Edits to a minibinder against a polyketide cyclase

The target was a polyketide cyclase from Streptomycetaceae, possibly a single domain of the full protein. Its site combined a largely hydrophobic surface of strand and helix residues with flanking loops and a polar edge.

Target sequence: MWNHEVSAEGAVSVSAVWERYVDLATWPQWNPGTTKVELKGPFASGTEGVITNGYGEVPFTLTAVVDQQSFVMESPVNETVLLRTSCRVEAAGDGARITHRVELDGAGAEELGNQMGETLSKNLTDGVTTLSAAG

Starting minibinder, 91 residues: ESAALKRARVFINNPEAVLVIGTLLSPEDFEQMLKDLIAMFEELLRSGEVTDERERRAIRRLIRALKRRLRKVQRYIRREYRRRGIPPPHQ

This is the structural model for those sequences.
């Protein structure tokens, strides 16, 4: 398994960040690889969706949703490799701390993760920084 | 075996992987990653490390697929910069 996690804190409220997570139209503002996100149902565990990045479409499933706290989405790369993204928000002082985590699980996950390297860290950091500033 | 060969085998065995990990990166960073992969795999073929012809053909197919993806990303970037009325950062 390969993984990377970033966090940011800001004056933003937990509920404000959560509203950005569940409002799919906002995702391009804080999720750098995303042009559009669509769900085939409610923002809830088990719902399938598609991320569009301007040059392709990638299906995903929401595999966990804890209201006002966190969600997880998973995209199978094939039979052997899984991409899992976790987004969570928690109260921190008078504001919030936002943590985004990417995991690649399966055969070849380390090589895929190493290819992205520090570039993924930069892209994830831009996302949490944007969300933390939205207050 | 080299890091390049290990990585080539991962992408050969996981043809959708490049698109999936591309969702994690800005278009510009994804473009650069594609360029880096193409260069790495072209050097792998030149190096002589891969002697099995079936594997060499698979790597050549991988390179062609990456180049097709690169062209799509470059077209997307050009459209987005044109839409915003600014010159592309890498002509």
């Amino acid at each position: 398994m390969w993984n990377h996690e970033v966090s940011a804190e800001g004056a933003v409220s937990v509920s404000a960040v959560w509203e950005r997570y569940v409002d799919l139209a906002t995702w391009p503002q804080w999720n750098p690889g995303t042009t559009k996100v669509e769900l085939k149902g409610p923002f809830a565990s088990g719902t399938e969706g598609v991320i569009t990045n301007g040059y392709g479409e990638v299906p995903f499933t929401l595999t966990a949703v804890v209201d006002q706290q966190s969600f997880v989405m998973e995209s199978p790369v094939n039979e052997t490799v899984l991409l899992r993204t976790s987004c969570r928000v928690e109260a921190a002082g008078d504001g919030a701390r936002i943590t985004h985590r990417v995991e690649l699980d399966g055969a070849g996950a380390e090589e895929l993760g190493n290819q992205m390297g520090e570039t993924l860290s930069k892209n994830l950091t831009d996302g949490v920084t944007t969300l933390s500033a939205a207050g | 075996e080299s890091a390049a060969l290990k990585r080539a085998r991962v992408f050969i065995n996981n043809p959708e992987a490049v698109l999936v990990i591309g969702t994690l990166l800005s278009p510009e960073d994804f473009e650069q990653m594609l360029k880096d992969l193409i260069a790495m795999f072209e050097e792998l073929l030149r190096s002589g490390e891969v002697t099995d012809e079936r594997e060499r053909r698979a790597i050549r197919r991988l390179i062609r697929a990456l180049k097709r993806r690169l062209r799509k990303v470059q077209r997307y970037i050009r459209r987005e910069y044109r839409r915003r009325g600014i010159p592309p950062p890498h002509q």

Binder helix 2 lay on the hydrophobic surface, helix 1 met target Glu111, Leu112 and Gln115, and helices 3 and 4 both reached target Tyr55. All structures and outcomes were computational predictions, with nothing measured at the bench.

Trial 1. L37N replaced a binder leucine in helix 3 that rested against target Gln115. The design ranked worse than the start. Asn37 found no consistent partner, suggesting that a small polar side chain could not supply the leucine's packing.

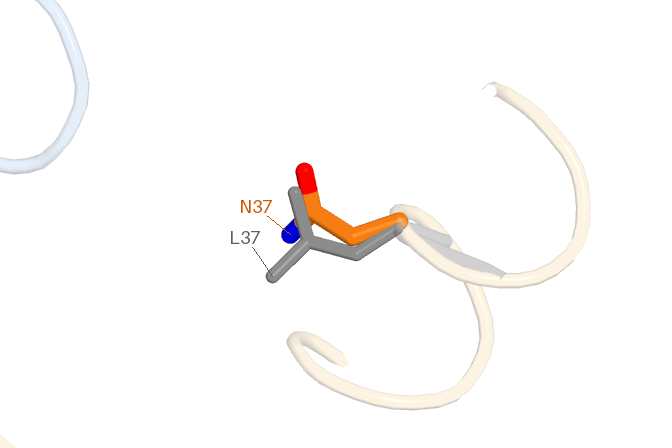
L37N with the old binder overlaid on the new pose, old side chain gray and new orange, and no target residue (blue in close-ups) near enough to draw. Each close-up shows one of several predicted models, with close polar atoms joined by dashes; only those that persist from model to model count as bonds in the text.

Trial 2. S26N changed the binder loop between helices 2 and 3, where the backbone of Ser26 hydrogen-bonded to target Asn123. Computed binding went up, and this became the running best. Asn26 kept the backbone bond and added one from its side chain to Asn123. Amides both donate and accept hydrogen bonds, which probably suited this pairing.

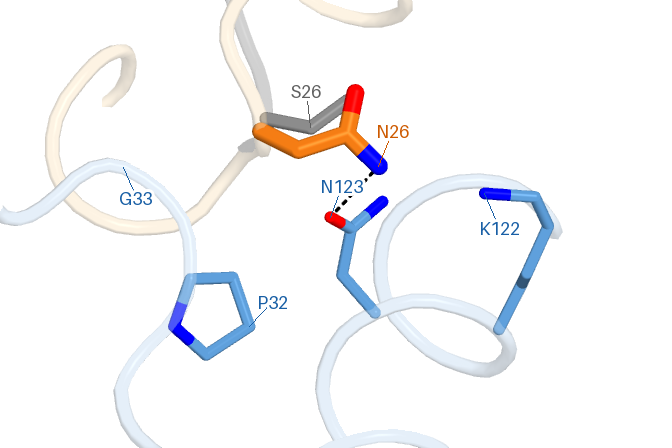
S26N beside target Pro32, Gly33, Lys122 and Asn123.

Trial 3. D29E lengthened binder Asp29 in helix 3, which touched target Thr119, formed a salt bridge with Lys122 and hydrogen-bonded to Asn123. It ranked far worse than the running best. Glu29 only grazed those residues. The charge was unchanged, so the extra methylene probably pushed the carboxylate out of position.

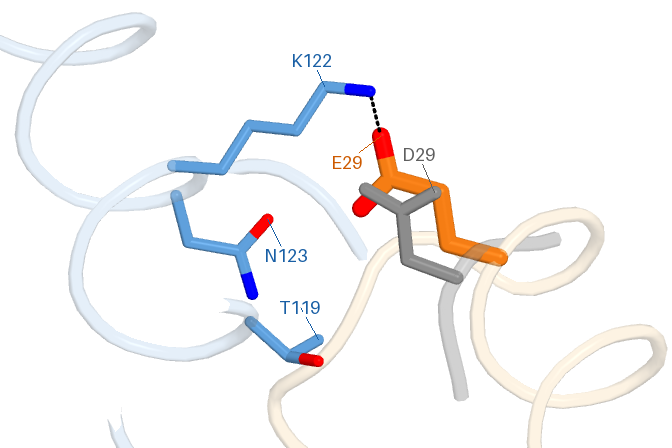
D29E with target Thr119, Lys122 and Asn123.

Trial 4. K6A shortened a binder lysine in helix 1 that just brushed target Glu111. Computed binding went down. Ala6 packed against Glu111, but removing a positive charge near that acid may have cost more than the packing returned.

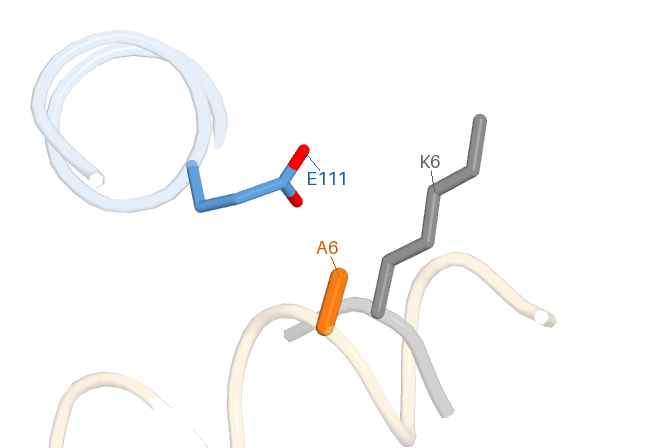
K6A beside target Glu111.

Trial 5. G22Y put an aromatic ring on binder Gly22 in helix 2, which had only marginal contact with target Asn53 and Tyr55. The result ranked far worse. Tyr22 lay against target Met116 and hydrogen-bonded to its backbone, while binder Arg7 lost its salt bridge to Glu111. Accommodating the ring probably shifted the binder.

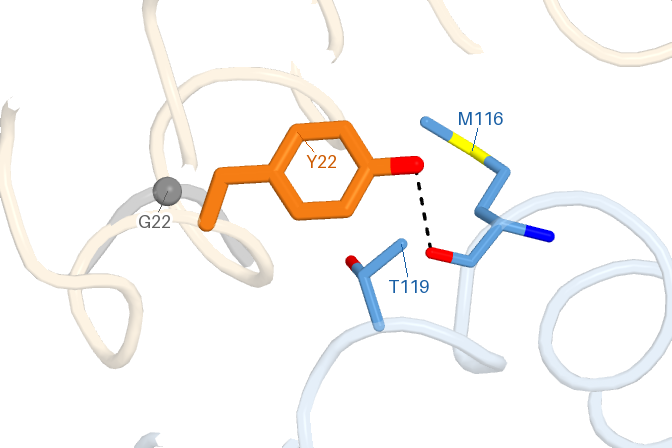
G22Y with target Met116 and Thr119.

Trial 6. P27V replaced the binder proline at the start of helix 3, which sat against target Tyr55. The design ranked worse. Val27 still met Tyr55, so the loss may have come from giving up proline's rigid backbone.

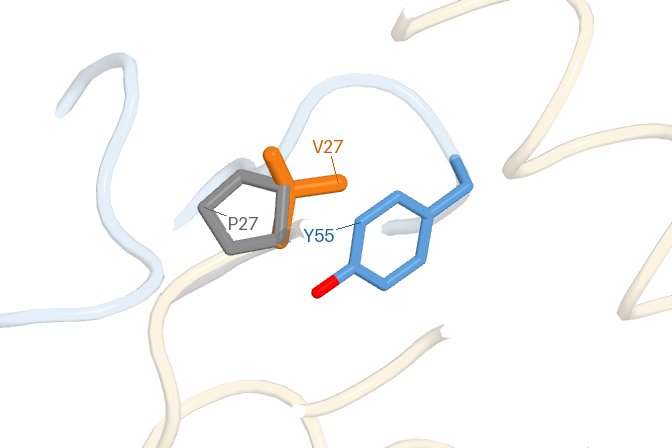
P27V beside target Tyr55.

Trial 7. V73E introduced an acid at binder Val73 in helix 4, another partner of target Tyr55. Computed binding went down sharply. Glu73 hardly reached the ring, and binder Arg69 lost its hydrogen bond to the Tyr55 backbone. A carboxylate was probably a poor substitute for nonpolar packing on an aromatic ring.

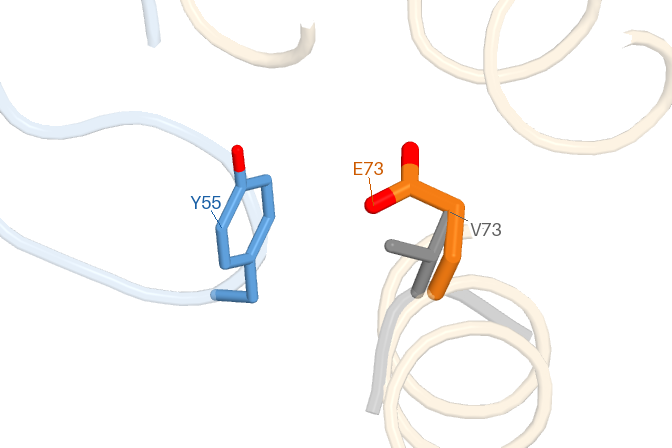
V73E beside target Tyr55.

Trial 8. V20M lengthened binder Val20 in helix 2, which nestled among target Val58, Val77 and Leu83. It ranked worse. Met20 kept both valines but exchanged Leu83 for Ser75, and neighboring contacts rearranged. The hydrophobic patch seemed to fit a compact side chain better.

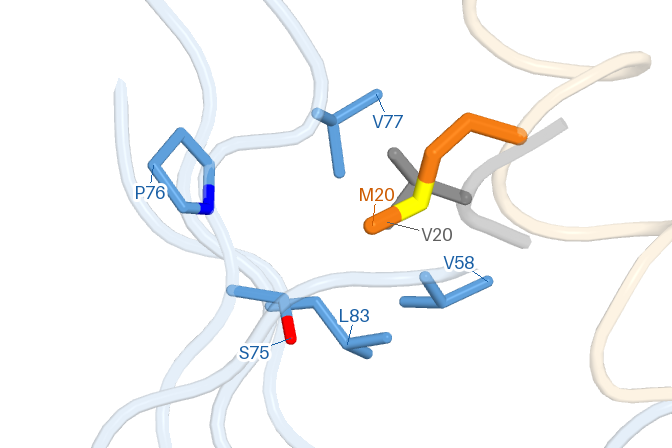
V20M among target Val58, Ser75, Pro76, Val77 and Leu83.

Trial 9. D29H put an imidazole in place of the binder carboxylate that engaged target Thr119, Lys122 and Asn123. Computed binding went down. His29 merely leaned on Lys122, without the salt bridge or hydrogen bond, consistent with a need for a short acid.

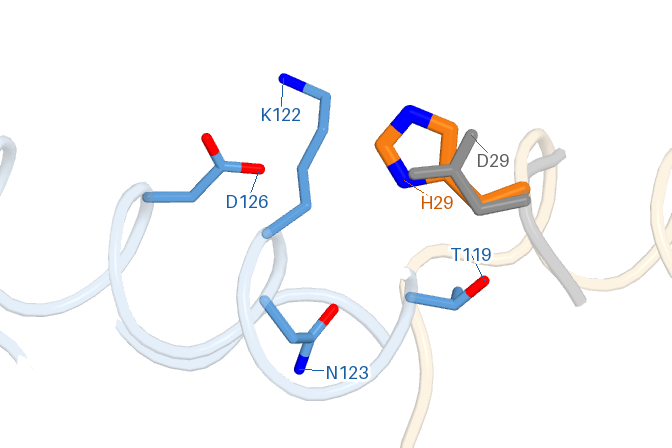
D29H with target Thr119, Lys122, Asn123 and Asp126.

Trial 10. L25M altered a binder loop leucine that touched target Thr119, Leu120 and Asn123 and shared a backbone hydrogen bond with Gly33. The design ranked far worse. Met25 retained Thr119 and Asn123 but lost Leu120 and the Gly33 bond. Leucine's branched shape may have seated the loop.

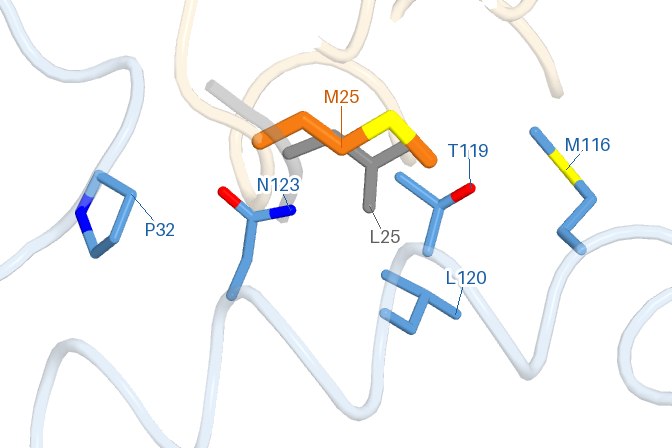
L25M among target Pro32, Met116, Thr119, Leu120 and Asn123.

Trial 11. R7M removed the charge of binder Arg7 in helix 1, which formed a salt bridge with target Glu111 and both touched and hydrogen-bonded to Gln115. Computed binding went down steeply. Met7 lay against Glu111, Leu112 and Gln115, but this flexible side chain apparently did not compensate for the lost polar bonds.

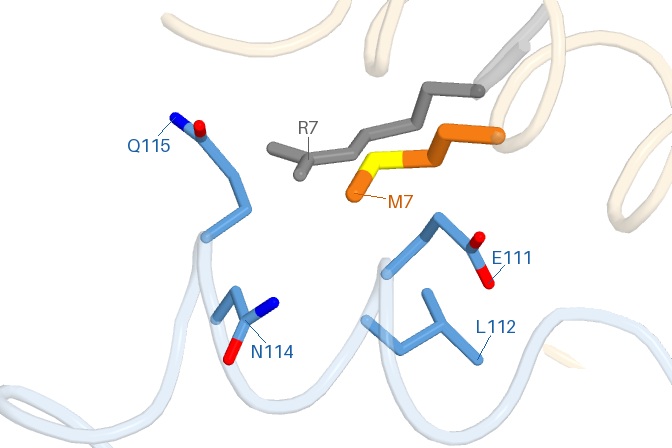
R7M with target Glu111, Leu112, Asn114 and Gln115.

Trial 12. F30A removed the ring of binder Phe30 in helix 3, which packed against target Tyr55. This ranked far worse. Ala30 still touched Tyr55, but a methyl group covers much less surface. Helix 1 contacts also shifted, suggesting that the ring helped hold the overall pose.

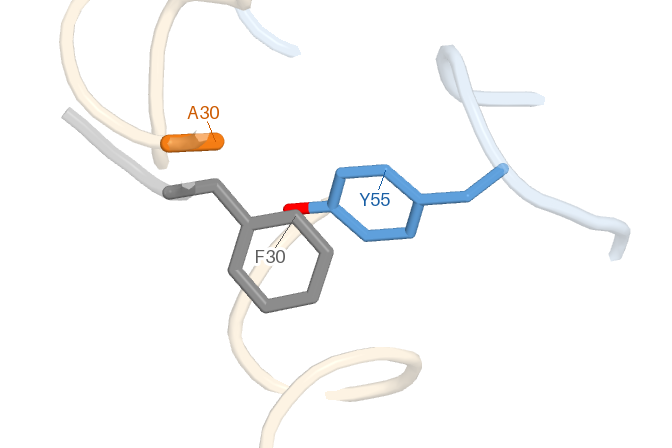
F30A beside target Tyr55.

Trial 13. D29S placed a small neutral residue at binder Asp29, the partner of target Thr119, Lys122 and Asn123. It ranked worse. Ser29 only skimmed Thr119 and Lys122. Together with the glutamate and histidine results, this suggested that both charge and reach mattered.

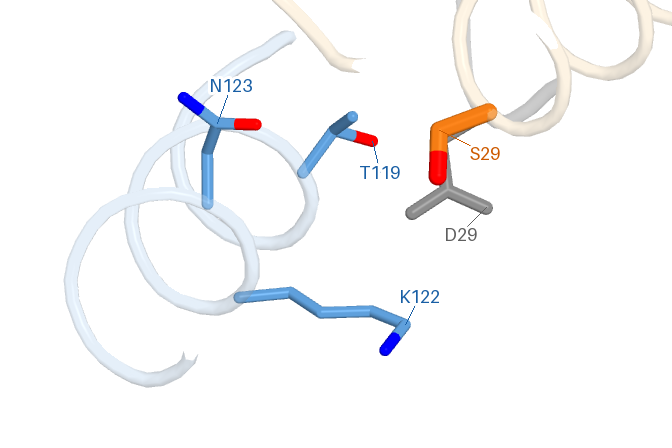
D29S with target Thr119, Lys122 and Asn123.

Trial 14. K6Q swapped binder Lys6, in faint contact with target Glu111, for a neutral amide. Computed binding went down. Gln6 made similarly faint contact. Alanine and glutamine both removed the positive charge, so longer-range attraction to Glu111 was a plausible explanation.

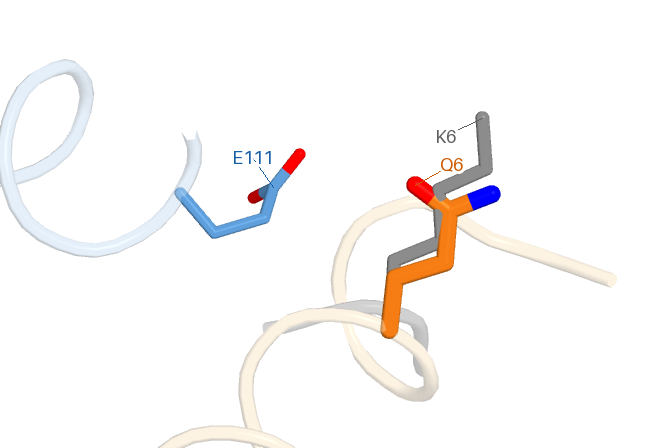
K6Q beside target Glu111.

Trial 15. P27I put a larger hydrophobic residue at binder Pro27, against target Tyr55. The design ranked worse. Ile27 kept that contact, but binder Tyr76 lost its hold on target Thr35 and Tyr55. As with valine, touching the ring seemed insufficient without proline's geometry.

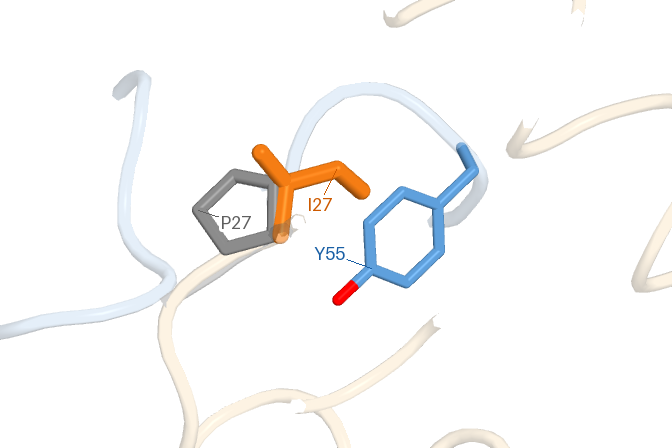
P27I beside target Tyr55.

Trial 16. N14W enlarged binder Asn14, in the loop after helix 1, which hydrogen-bonded to target Asn78. Computed binding went down. Trp14 instead bonded to the backbone of target Ala107 and rested on Gly108, while helix 1 lost contacts, including the Arg7 salt bridge. The bulky indole may have displaced that helix.

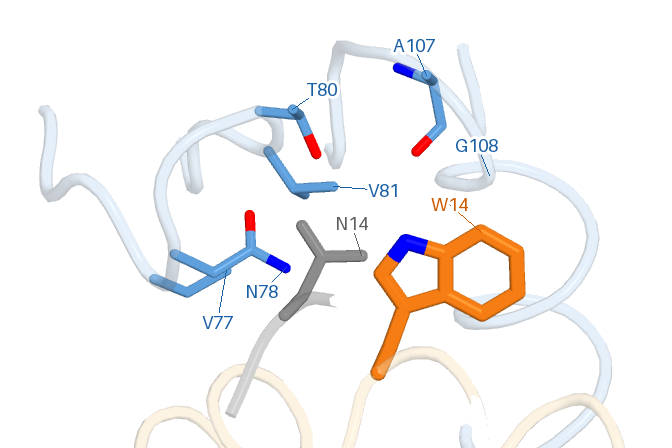
N14W near target Val77, Asn78, Ala107 and Gly108.

Trial 17. R7I put a branched hydrophobic residue at binder Arg7, which bonded to target Glu111 and Gln115. The design ranked better and became the running best, with S26N retained. Ile7 packed against Glu111, Leu112 and Gln115. Binder Ala3 also gained contact with target Glu111, Ala17 with Val77, and the Val10 backbone with Asn78, though Asn14 lost its Asn78 bond. Methionine had reached the same residues as Ile7 and ranked far worse, so those contacts alone did not explain the gain. Isoleucine's stiffer shape may have settled helix 1 more favorably.

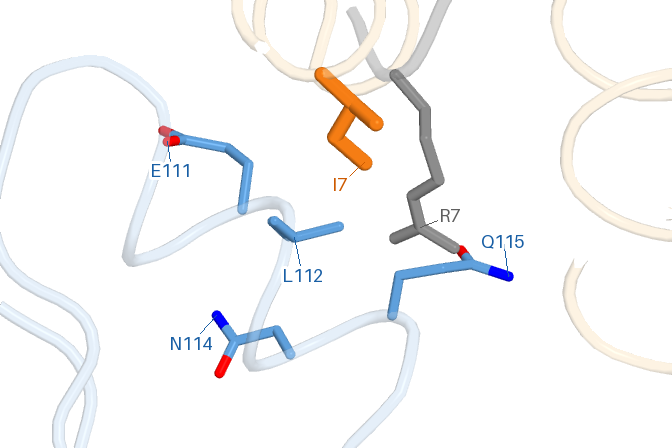
R7I with target Glu111, Leu112, Asn114 and Gln115.

Trial 18. N26T replaced binder Asn26, which hydrogen-bonded to target Asn123 through both backbone and side chain. Computed binding was essentially unchanged, and the running best kept asparagine. Thr26 made only the backbone bond, so the side-chain bond appeared dispensable here and may not have been the whole reason for the S26N gain.

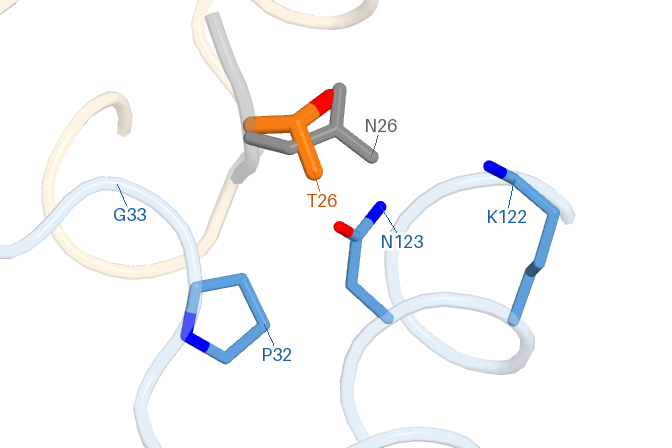
N26T beside target Pro32, Gly33, Lys122 and Asn123.

Trial 19. Y76H put a smaller ring at binder Tyr76 in helix 4, which lay against target Gly54 and Tyr55. It ranked about the same and was not carried forward. His76 kept both contacts, suggesting that either ring could cover this loop.

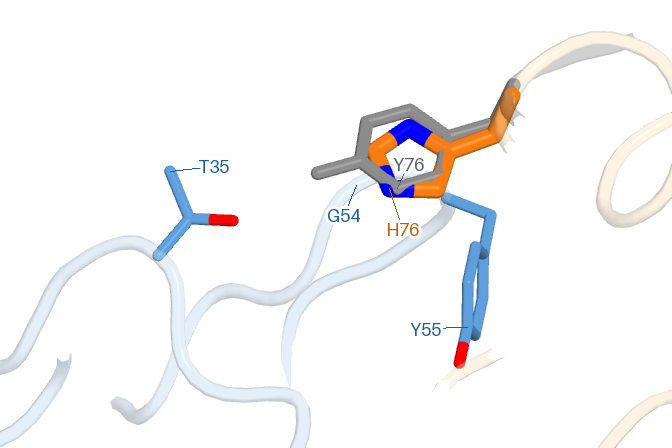
Y76H with target Thr35, Gly54 and Tyr55.

The best design overall was R7I/S26N, which ranked far better than the start and had a confidently predicted interface.

Final sequence: ESAALKIARVFINNPEAVLVIGTLLNPEDFEQMLKDLIAMFEELLRSGEVTDERERRAIRRLIRALKRRLRKVQRYIRREYRRRGIPPPHQ

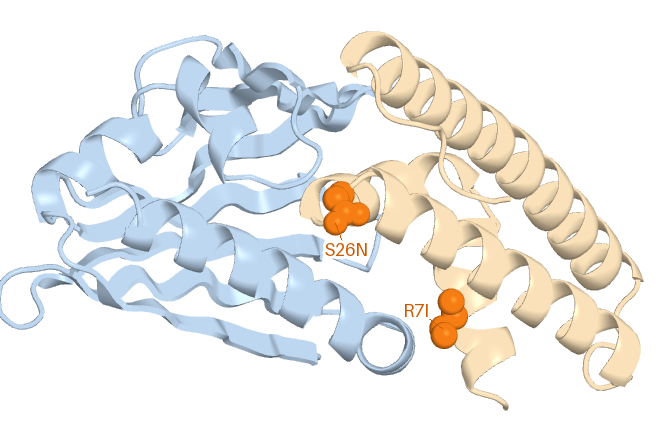
The final complex, with the target pale blue, the binder pale orange and the R7I/S26N side chains as orange spheres.

The predictions favored a hydrophobic center, with binder Val20, Ile21, Leu24 and Leu25 covering target Val58, Val77, Leu83, Val102, Leu112, Met116 and Leu120. Around target Tyr55, they favored binder Pro27, aromatic Phe30 and nonpolar Val73, and accepted tyrosine or histidine at position 76. Near target Lys122 and Asn123, they preferred a short acid, aspartate, at binder position 29, with asparagine or threonine at 26. Facing target Glu111, Leu112 and Gln115, they favored a positive Lys6 and a branched Ile7 on the binder.

The predictions disfavored methionine at binder positions 7, 20 and 25, large rings in place of Asn14 or Gly22, and the polar replacements tried for Leu37 and Val73. Shape appeared to matter as much as chemical class, since even the conservative edits D29E and L25M sharply lowered computed binding.